# A helical minibinder against Mobile mystery protein B

The binder covered a largely helical surface of Mobile mystery protein B, from the Terrabacteria group, where nonpolar side chains lay among charged ones and loops bordered the site. A minibinder of 94 residues met this surface mainly through its first and third helices. All structures and effects described here came from computation rather than measurement.

Target sequence: MSTHDDPPPRTFNLRTIGPDPDGATPLEEEDLVDLIPAFVATRGDLNIVEFDNITKAMPWALDQARRRGAALVLGYTFLFTLHRRMFEDVWKWAGTQRRRVTNIGVEPSQIKTQTMQTLDDALFWHENDVFDVDERAARIHRRLVAVHPFPNGNGRCTRLVADLYLTAIDQPIFTWGADGKLDEDGEARQRYIDALYAADGDDYAPLVAFARS

Starting binder, the first lead: SRSKDDDDDDDELLSLLESFIRAAALFISVSLNDDDLFKKRRKEYEEAKKKLLEKISSSAASGSSSSSMLSLILRVVERAEELATEAIEKKAAS

Modelled complex:
């Protein structure tokens, strides 16, 4: 299976905030195991409860970014707290480190070290003006999602970290392909996946272009 | 540079965002079988949205809040509007 042409596994969901195309679709049994609210049975139900959980993390996250700045946003504790606040009412895995080897991500034993190294590198870039701002924010997202620290929600969480970093430094946030849906087959998802692949080769121009589109 | 008045505007903005999110969550999850509650939750959602959007507009005009903060808040509003539209359409079909 080609990692560049295929959708990511469901556990590597790269969706940002956005609707599922068929709200009546029943959830799969694998998803139900980690689900907290018993009444949630369909994707439409999930969209509703996730809206509440993910968005109520936003006032806290925005307050932290403006009061504490980039040094807090680029922190290990902030990353795990953000993930917990985004998902803790809906998913049992919220705020927990991944324990299983997956197709994407580093060995679980390396997650803490590599997450901290990634965030330390990003803070160094920030403090020393290494890379322009857009590339720096794109690198933050790509490096963190490549570590894959959580069992799920990595894409949404790490895209939000990049946007919170931009917010902390008073720069325009990304649009992440604007009207495209990243969790569905389509042009936007393909552009995003291709951009992630180019970034693996140290070419971040496609990812910056996609994030600003 | 940021002033105390800018911080106070941001505090109000984030408080209105919190209120909006709560009103939106209550509306998009409301039972379609209770017409009176549906109408009440829709009204509360629309009022919270109006207050938040008015504050966003005034904060943008005065420059008291960063445009990136306002953009993230607007992303929340857009998602809520999508789900609210779905709720209204489901109600009309029921």
């Amino acid at each position: 299976m080609s990692t560049h042409d295929d959708p990511p596994p469901r556990t590597f969901n790269l969706r940002t905030i956005g609707p599922d195309p068929d709200g009546a679709t029943p959830l799969e049994e694998e998803d139900l195991v980690d689900l907290i609210p018993a009444f949630v049975a369909t994707r439409g139900d999930l969209n509703i409860v996730e809206f509440d959980n993910i968005t109520k993390a936003m006032p806290w996250a925005l307050d932290q970014a403006r009061r504490r700045g980039a040094a807090l946003v680029l922190g290990y504790t902030f990353l795990f707290t953000l993930h917990r606040r985004m998902f803790e009412d809906v998913w049992k895995w919220a705020g927990t480190q991944r324990r299983r080897v997956t197709n994407i991500g580093v060995e679980p034993s390396q997650i803490k070290t590599q997450t901290m190294q990634t965030l330390d590198d990003a803070l160094f870039w920030h403090e020393n003006d290494v890379f322009d701002v857009d590339e720096r924010a794109a690198r933050i997202h790509r490096r963190l999602v490549a570590v894959h620290p959580f069992p799920n929600g990595n894409g949404r969480c790490t895209r939000l970290v990049a946007d919170l970093y931009l917010t902390a430094i008073d720069q325009p946030i990304f649009t992440w392909g604007a009207d495209g849906k990243l969790d569905e087959d389509g042009e936007a998802r393909q552009r995003y996946i291709d951009a992630l692949y180019a970034a693996d080769g140290d070419d971040y121009a496609p990812l910056v272009a996609f994030a600003r589109s | 540079s940021r002033s105390k008045d800018d911080d106070d505007d941001d505090d109000e903005l984030l408080s209105l965002l919190e209120s909006f999110i709560r009103a939106a969550a209550l509306f998009i999850s409301v039972s379609l079988n209770d017409d009176d509650l549906f109408k009440k939750r829709r009204k509360e959602y629309e009022e919270a949205k109006k207050k938040l959007l008015e504050k966003i507009s005034s904060s943008a005009a005065s420059g008291s809040s960063s445009s990136s903060m306002l953009s993230l808040i607007l992303r929340v509003v857009e998602r809520a509007e999508e789900l609210a539209t779905e709720a209204i359409e489901k109600k009309a079909a029921s």

Round 1. L83I altered the binder's third helix, where Leu83 rested against target Phe51. The variant was predicted to bind far worse than the current lead and was dropped. No reliable pose emerged. Isoleucine branches closer to the backbone than leucine, which may have compromised its reach or helical fit.

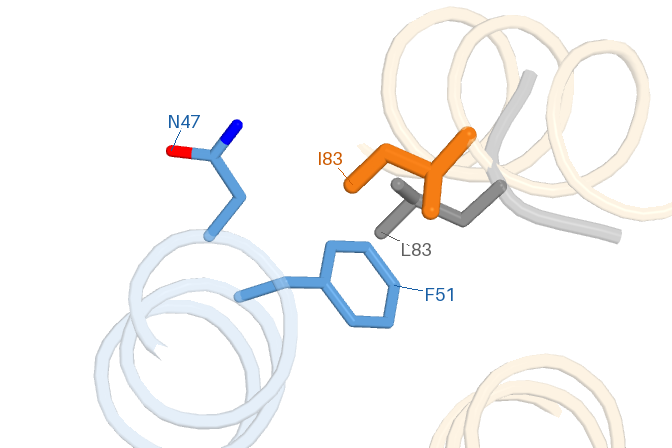
L83I near target Asn47 and Phe51, with the old side chain gray, the new one orange and target residues blue. Throughout, dashed lines are the polar contacts of just the one model drawn; the text counts only contacts that most of the models share.

Round 2. V76T and E82K changed the same helix: Val76 touched target Thr55 and Met58, while Glu82 had no steady partner. The pair was rated strongly affinity-reducing in prediction and discarded. The binder could not be placed confidently. A hydroxyl beside Met58 may have been costly, though the charge reversal could also have contributed.

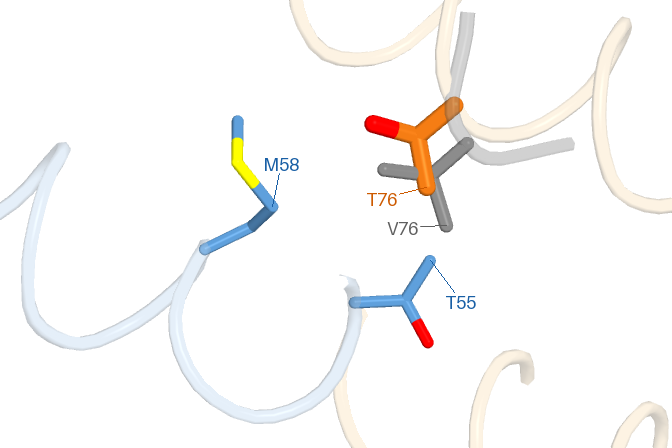
V76T with target Thr55 and Met58.

Round 3. S29E replaced a serine that grazed target Ile48, and S68Y one that touched target Thr167 and hydrogen-bonded to the Gln171 backbone. Per the model, the pair probably impaired recognition severely, and the lead stood. The pose became uncertain, perhaps because one or both larger side chains lacked room.

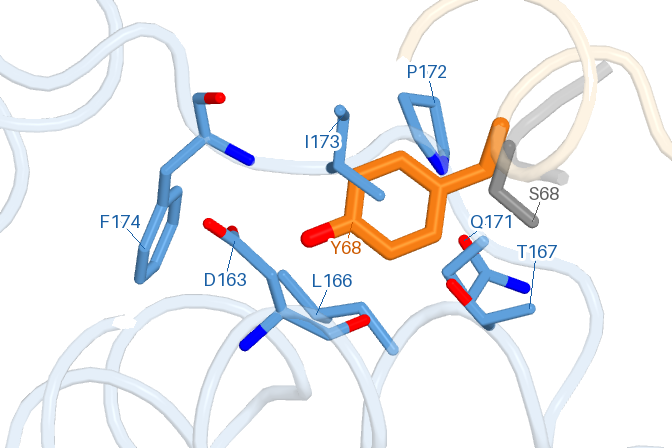
S68Y, overlaid on the earlier design's pose, near target Thr167, Gln171 and Ile173.

Round 4. R79F exchanged a third-helix arginine that lay against target Phe51. The variant's predicted binding surpassed that of the current lead, which it replaced. Phe79 kept the Phe51 contact and added target Thr55, suggesting that a ring covered this patch more fully.

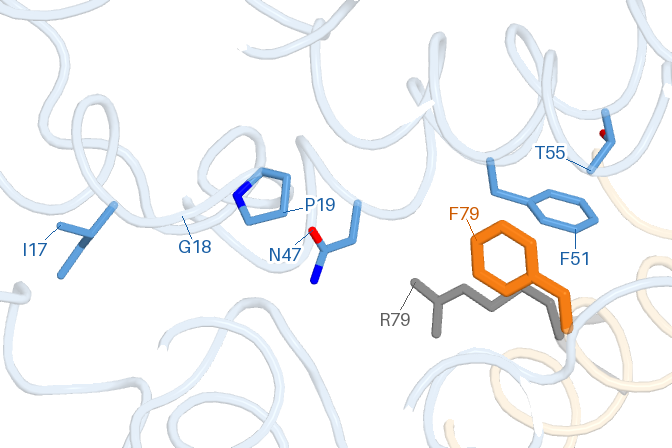
R79F with target Phe51 and Thr55.

Round 5. S71A and L83F changed residues touching target Ile173 and Phe51, respectively. The prediction classed them as affinity-enhancing, and both were carried forward. Ala71 stayed against Ile173, while Phe83 spread across target Gly18, Pro19, Asn47, Ile48 and Phe51. That wider coverage was a plausible cause, although neither mutation was tested alone.

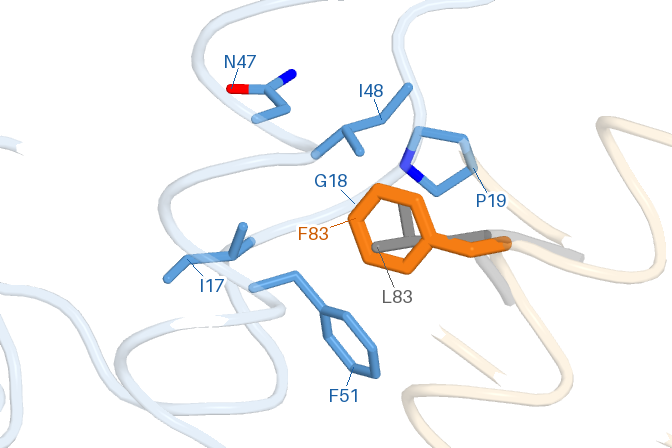
L83F among target Gly18, Pro19, Asn47, Ile48 and Phe51.

Round 6. D11N neutralized a first-helix aspartate that sat near target Asp63 and formed salt bridges with target Arg66 and Arg67, while F83I replaced the broadly engaged ring. The model indicated much poorer recognition, so neither was kept. Asn11 offered only a hydrogen bond to Arg66, and Ile83 reached only Phe51. Both losses probably mattered.

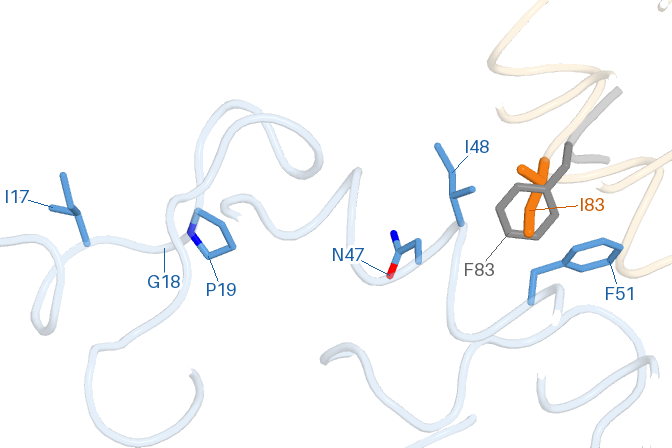
F83I near target Pro19, Ile48 and Phe51.

Round 7. M69D replaced a methionine lying along target Arg66, and F79A a ring that in this lead touched target Leu14 and Phe51. Computed binding fell far below the current lead's, and the variant was set aside. No dependable pose remained. Alanine may have left Phe51 uncovered, but the aspartate's share was unknown.

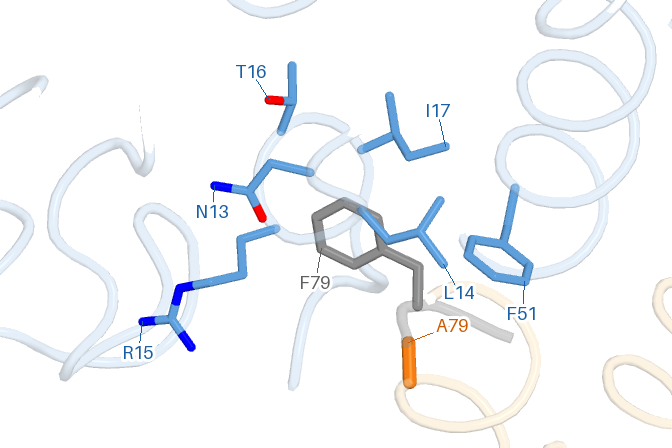
F79A near target Leu14 and Phe51.

Round 8. R75K accompanied F83I, again replacing the ring beside target Phe51. Binder Arg75 formed a salt bridge with target Asp163, hydrogen-bonded to the Phe174 backbone and touched target Leu14, Arg15 and Ile173. The pair was predicted to reduce affinity sharply and was rejected. Lys75 preserved both polar links, but it and binder Phe79 lost target Leu14, Lys75 also lost Arg15, and Ile83 touched only Phe51. Diminished packing was the likelier explanation.

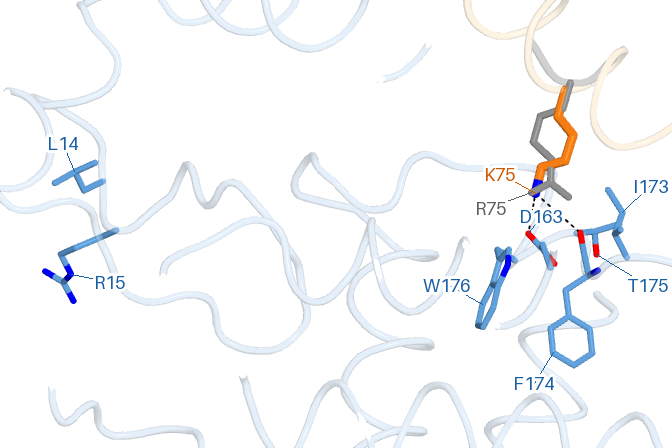
R75K with target Asp163, Ile173 and Phe174.

Round 9. L17W and E86F put aromatic rings in place of binder residues touching target Pro59 and Pro19, respectively. Per the model, recognition probably suffered greatly, and the lead was unchanged. Yet Trp17 added target Met58 and Leu62, Phe86 added Pro21, and binder Met69 reached Leu62. These extra contacts did not explain the decline.

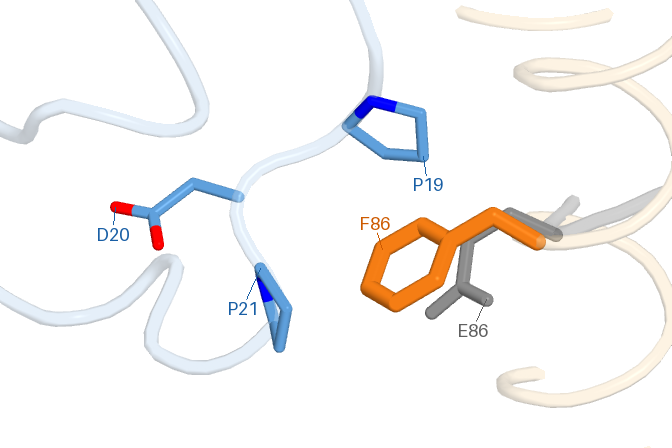
E86F beside target Pro19 and Pro21.

Round 10. D10M and M69E changed two neighbors of target Arg66: Asp10 formed a salt bridge with it, and Met69 leaned on it. The variant outperformed the current lead in predicted binding and succeeded it. Met10 lay along Arg66, while Glu69 supplied a salt bridge and touched target Thr167. Binder Arg2 gained contact with Arg66, including a backbone hydrogen bond, although Asp11 lost its bridge there. The rearranged charge and packing apparently suited this arginine better.

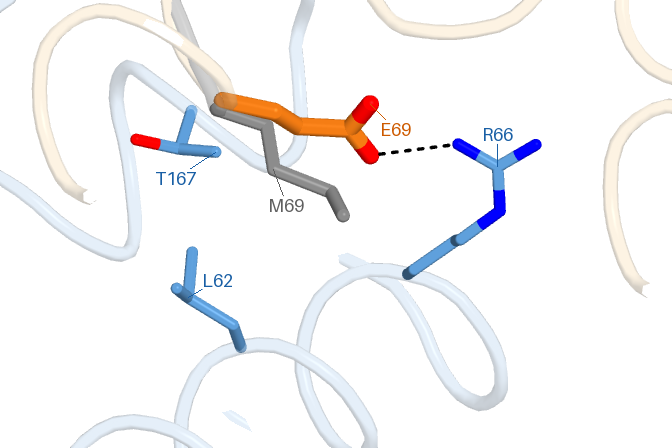
M69E with target Arg66 and Thr167.

Round 11. A25G and S29T altered the first helix, where Ala25 touched target Asp52 and Ser29 brushed target Ile48. The pair was predicted to be affinity-neutral and was not adopted. Gly25 and Thr29 only skimmed those partners, suggesting that these contacts contributed little.

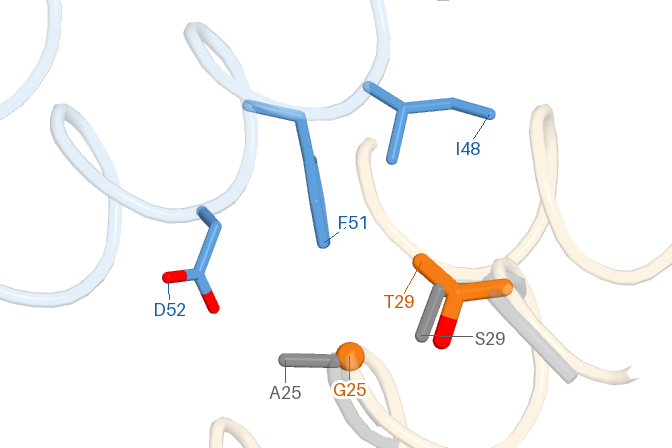
A25G and S29T near target Ile48, Phe51 and Asp52.

Round 12. R2E reversed the charge of a loop residue engaging target Arg66, and R75M replaced the partner of target Asp163 and the Phe174 backbone. The model pointed to greatly weakened recognition, and both were abandoned. Glu2 found no steady partner, and Met75 merely grazed target Met58. Around Arg66, binder Asp11 regained its salt bridge while Glu69 lost its own; Phe83 also left target Gly18. Losing the polar links at position 75 probably contributed.

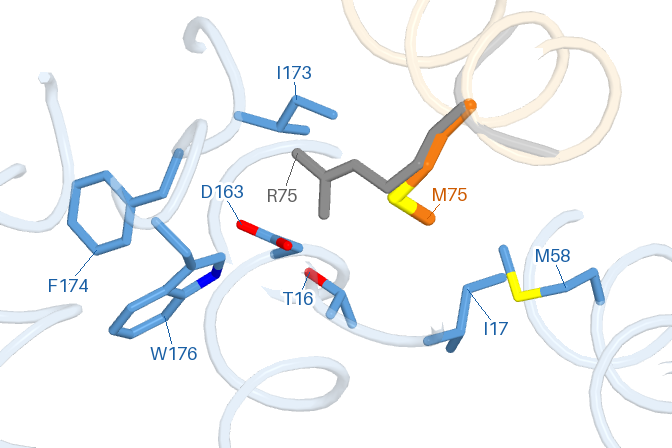
R75M near target Met58, Asp163 and Phe174.

Round 13. R75S and F83V shortened the side chains that engaged target Asp163 and the patch around Phe51. Predicted binding trailed the current lead by a wide margin, so the lead held. Ser75 only brushed target Thr11 and Phe12, and Val83 retained just Phe51. New contacts from binder Ser68, Leu72 and Glu78 apparently could not compensate.

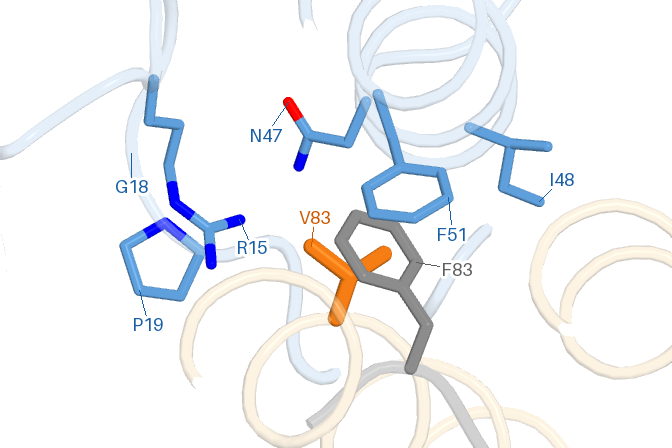
F83V near target Gly18, Ile48 and Phe51.

Round 14. D7E lengthened an aspartate paired with target Arg66, and S68E enlarged a serine touching target Thr167. The computed effect was strongly affinity-reducing, and neither was retained. No trustworthy pose was found. As with tyrosine earlier, position 68 may have lacked space, though neither substitution there was isolated.

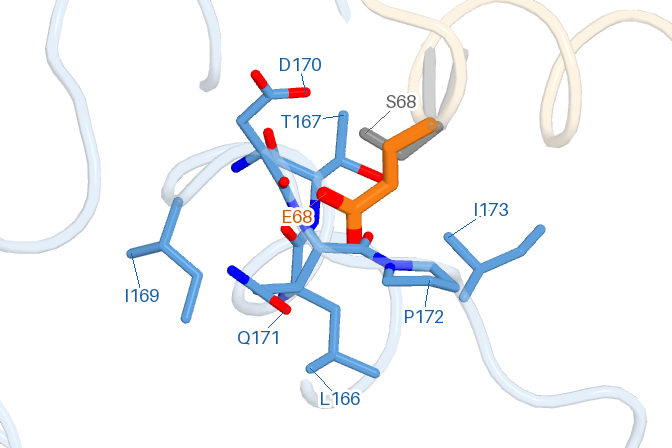
S68E, overlaid on the earlier design's pose, near target Thr167, Asp170 and Gln171.

Round 15. A25G, I28H, S65V and F79R came together. On the target, Ala25 touched Asp52, Ile28 met Ile48 and Phe51, loop residue Ser65 grazed Arg66, and Phe79 contacted Ile17, Phe51 and Thr55. Per the model, the set probably enhanced recognition, and it became the current lead. His28 kept both partners and hydrogen-bonded to Asp52. Arg79 still touched Phe51 and now bound target Asp179 through a salt bridge and a backbone hydrogen bond. Gly25 and Val65 made only glancing contact, and binder Ala24 left Phe51. The new polar links may have outweighed the ring favored in round 4, but no single mutation could be credited.

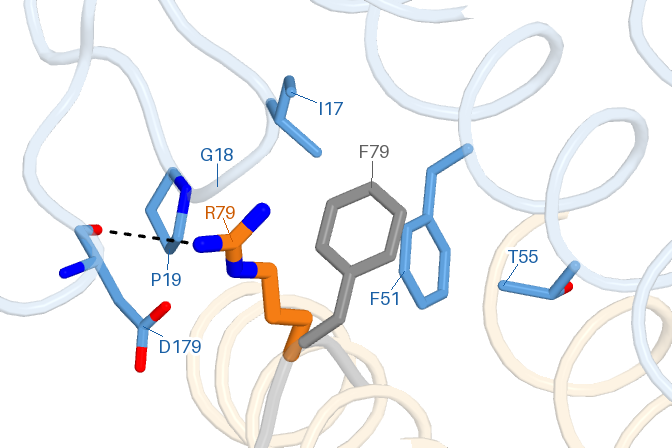
F79R with target Phe51, Thr55 and Asp179.

Round 16. R2T replaced the loop arginine engaging target Arg66, and E82Q a glutamate that skimmed target Gly18. The variant's predicted binding paralleled that of the current lead, which stayed. Neither new residue made steady contact, implying that the old contacts were dispensable.

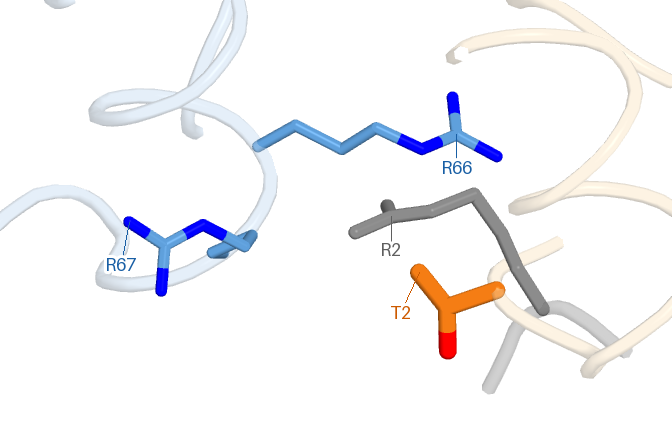
R2T near target Arg66 and Arg67.

The best design overall came from round 15, with a confidently modelled interface and far better predicted binding than the start. It carried D10M, A25G, I28H, S65V, M69E, S71A and L83F, with position 79 back at arginine.

Final binder: SRSKDDDDDMDELLSLLESFIRAAGLFHSVSLNDDDLFKKRRKEYEEAKKKLLEKISSSAASGSVSSSELALILRVVERAEEFATEAIEKKAAS

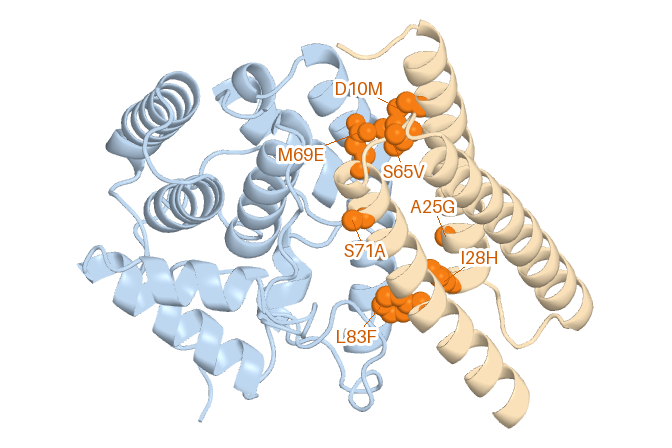
The final complex, with the target pale blue, the binder pale orange and side chains differing from the start as orange spheres.

The predictions favored a nonpolar core, with binder Leu14, Leu17, Ile21, Leu72, Ile73 and Val76 covering target Thr55, Met58, Pro59 and Leu62. Around target Phe51, they preferred phenylalanine at binder position 83 and a large side chain at 79, either a ring or an arginine reaching target Asp179. Polar partners completed the favored interface: binder Arg75 for target Asp163, His28 for Asp52, Asp7 and Glu69 alongside Met10 for Arg66, and Asp11 for Arg67.

The predictions argued against isoleucine or valine at binder position 83. Less certainly, because the mutations came in pairs, they disfavored replacing Arg75, enlarging Ser68, placing threonine at 76 or alanine at 79, and adding aromatic bulk at 17 and 86.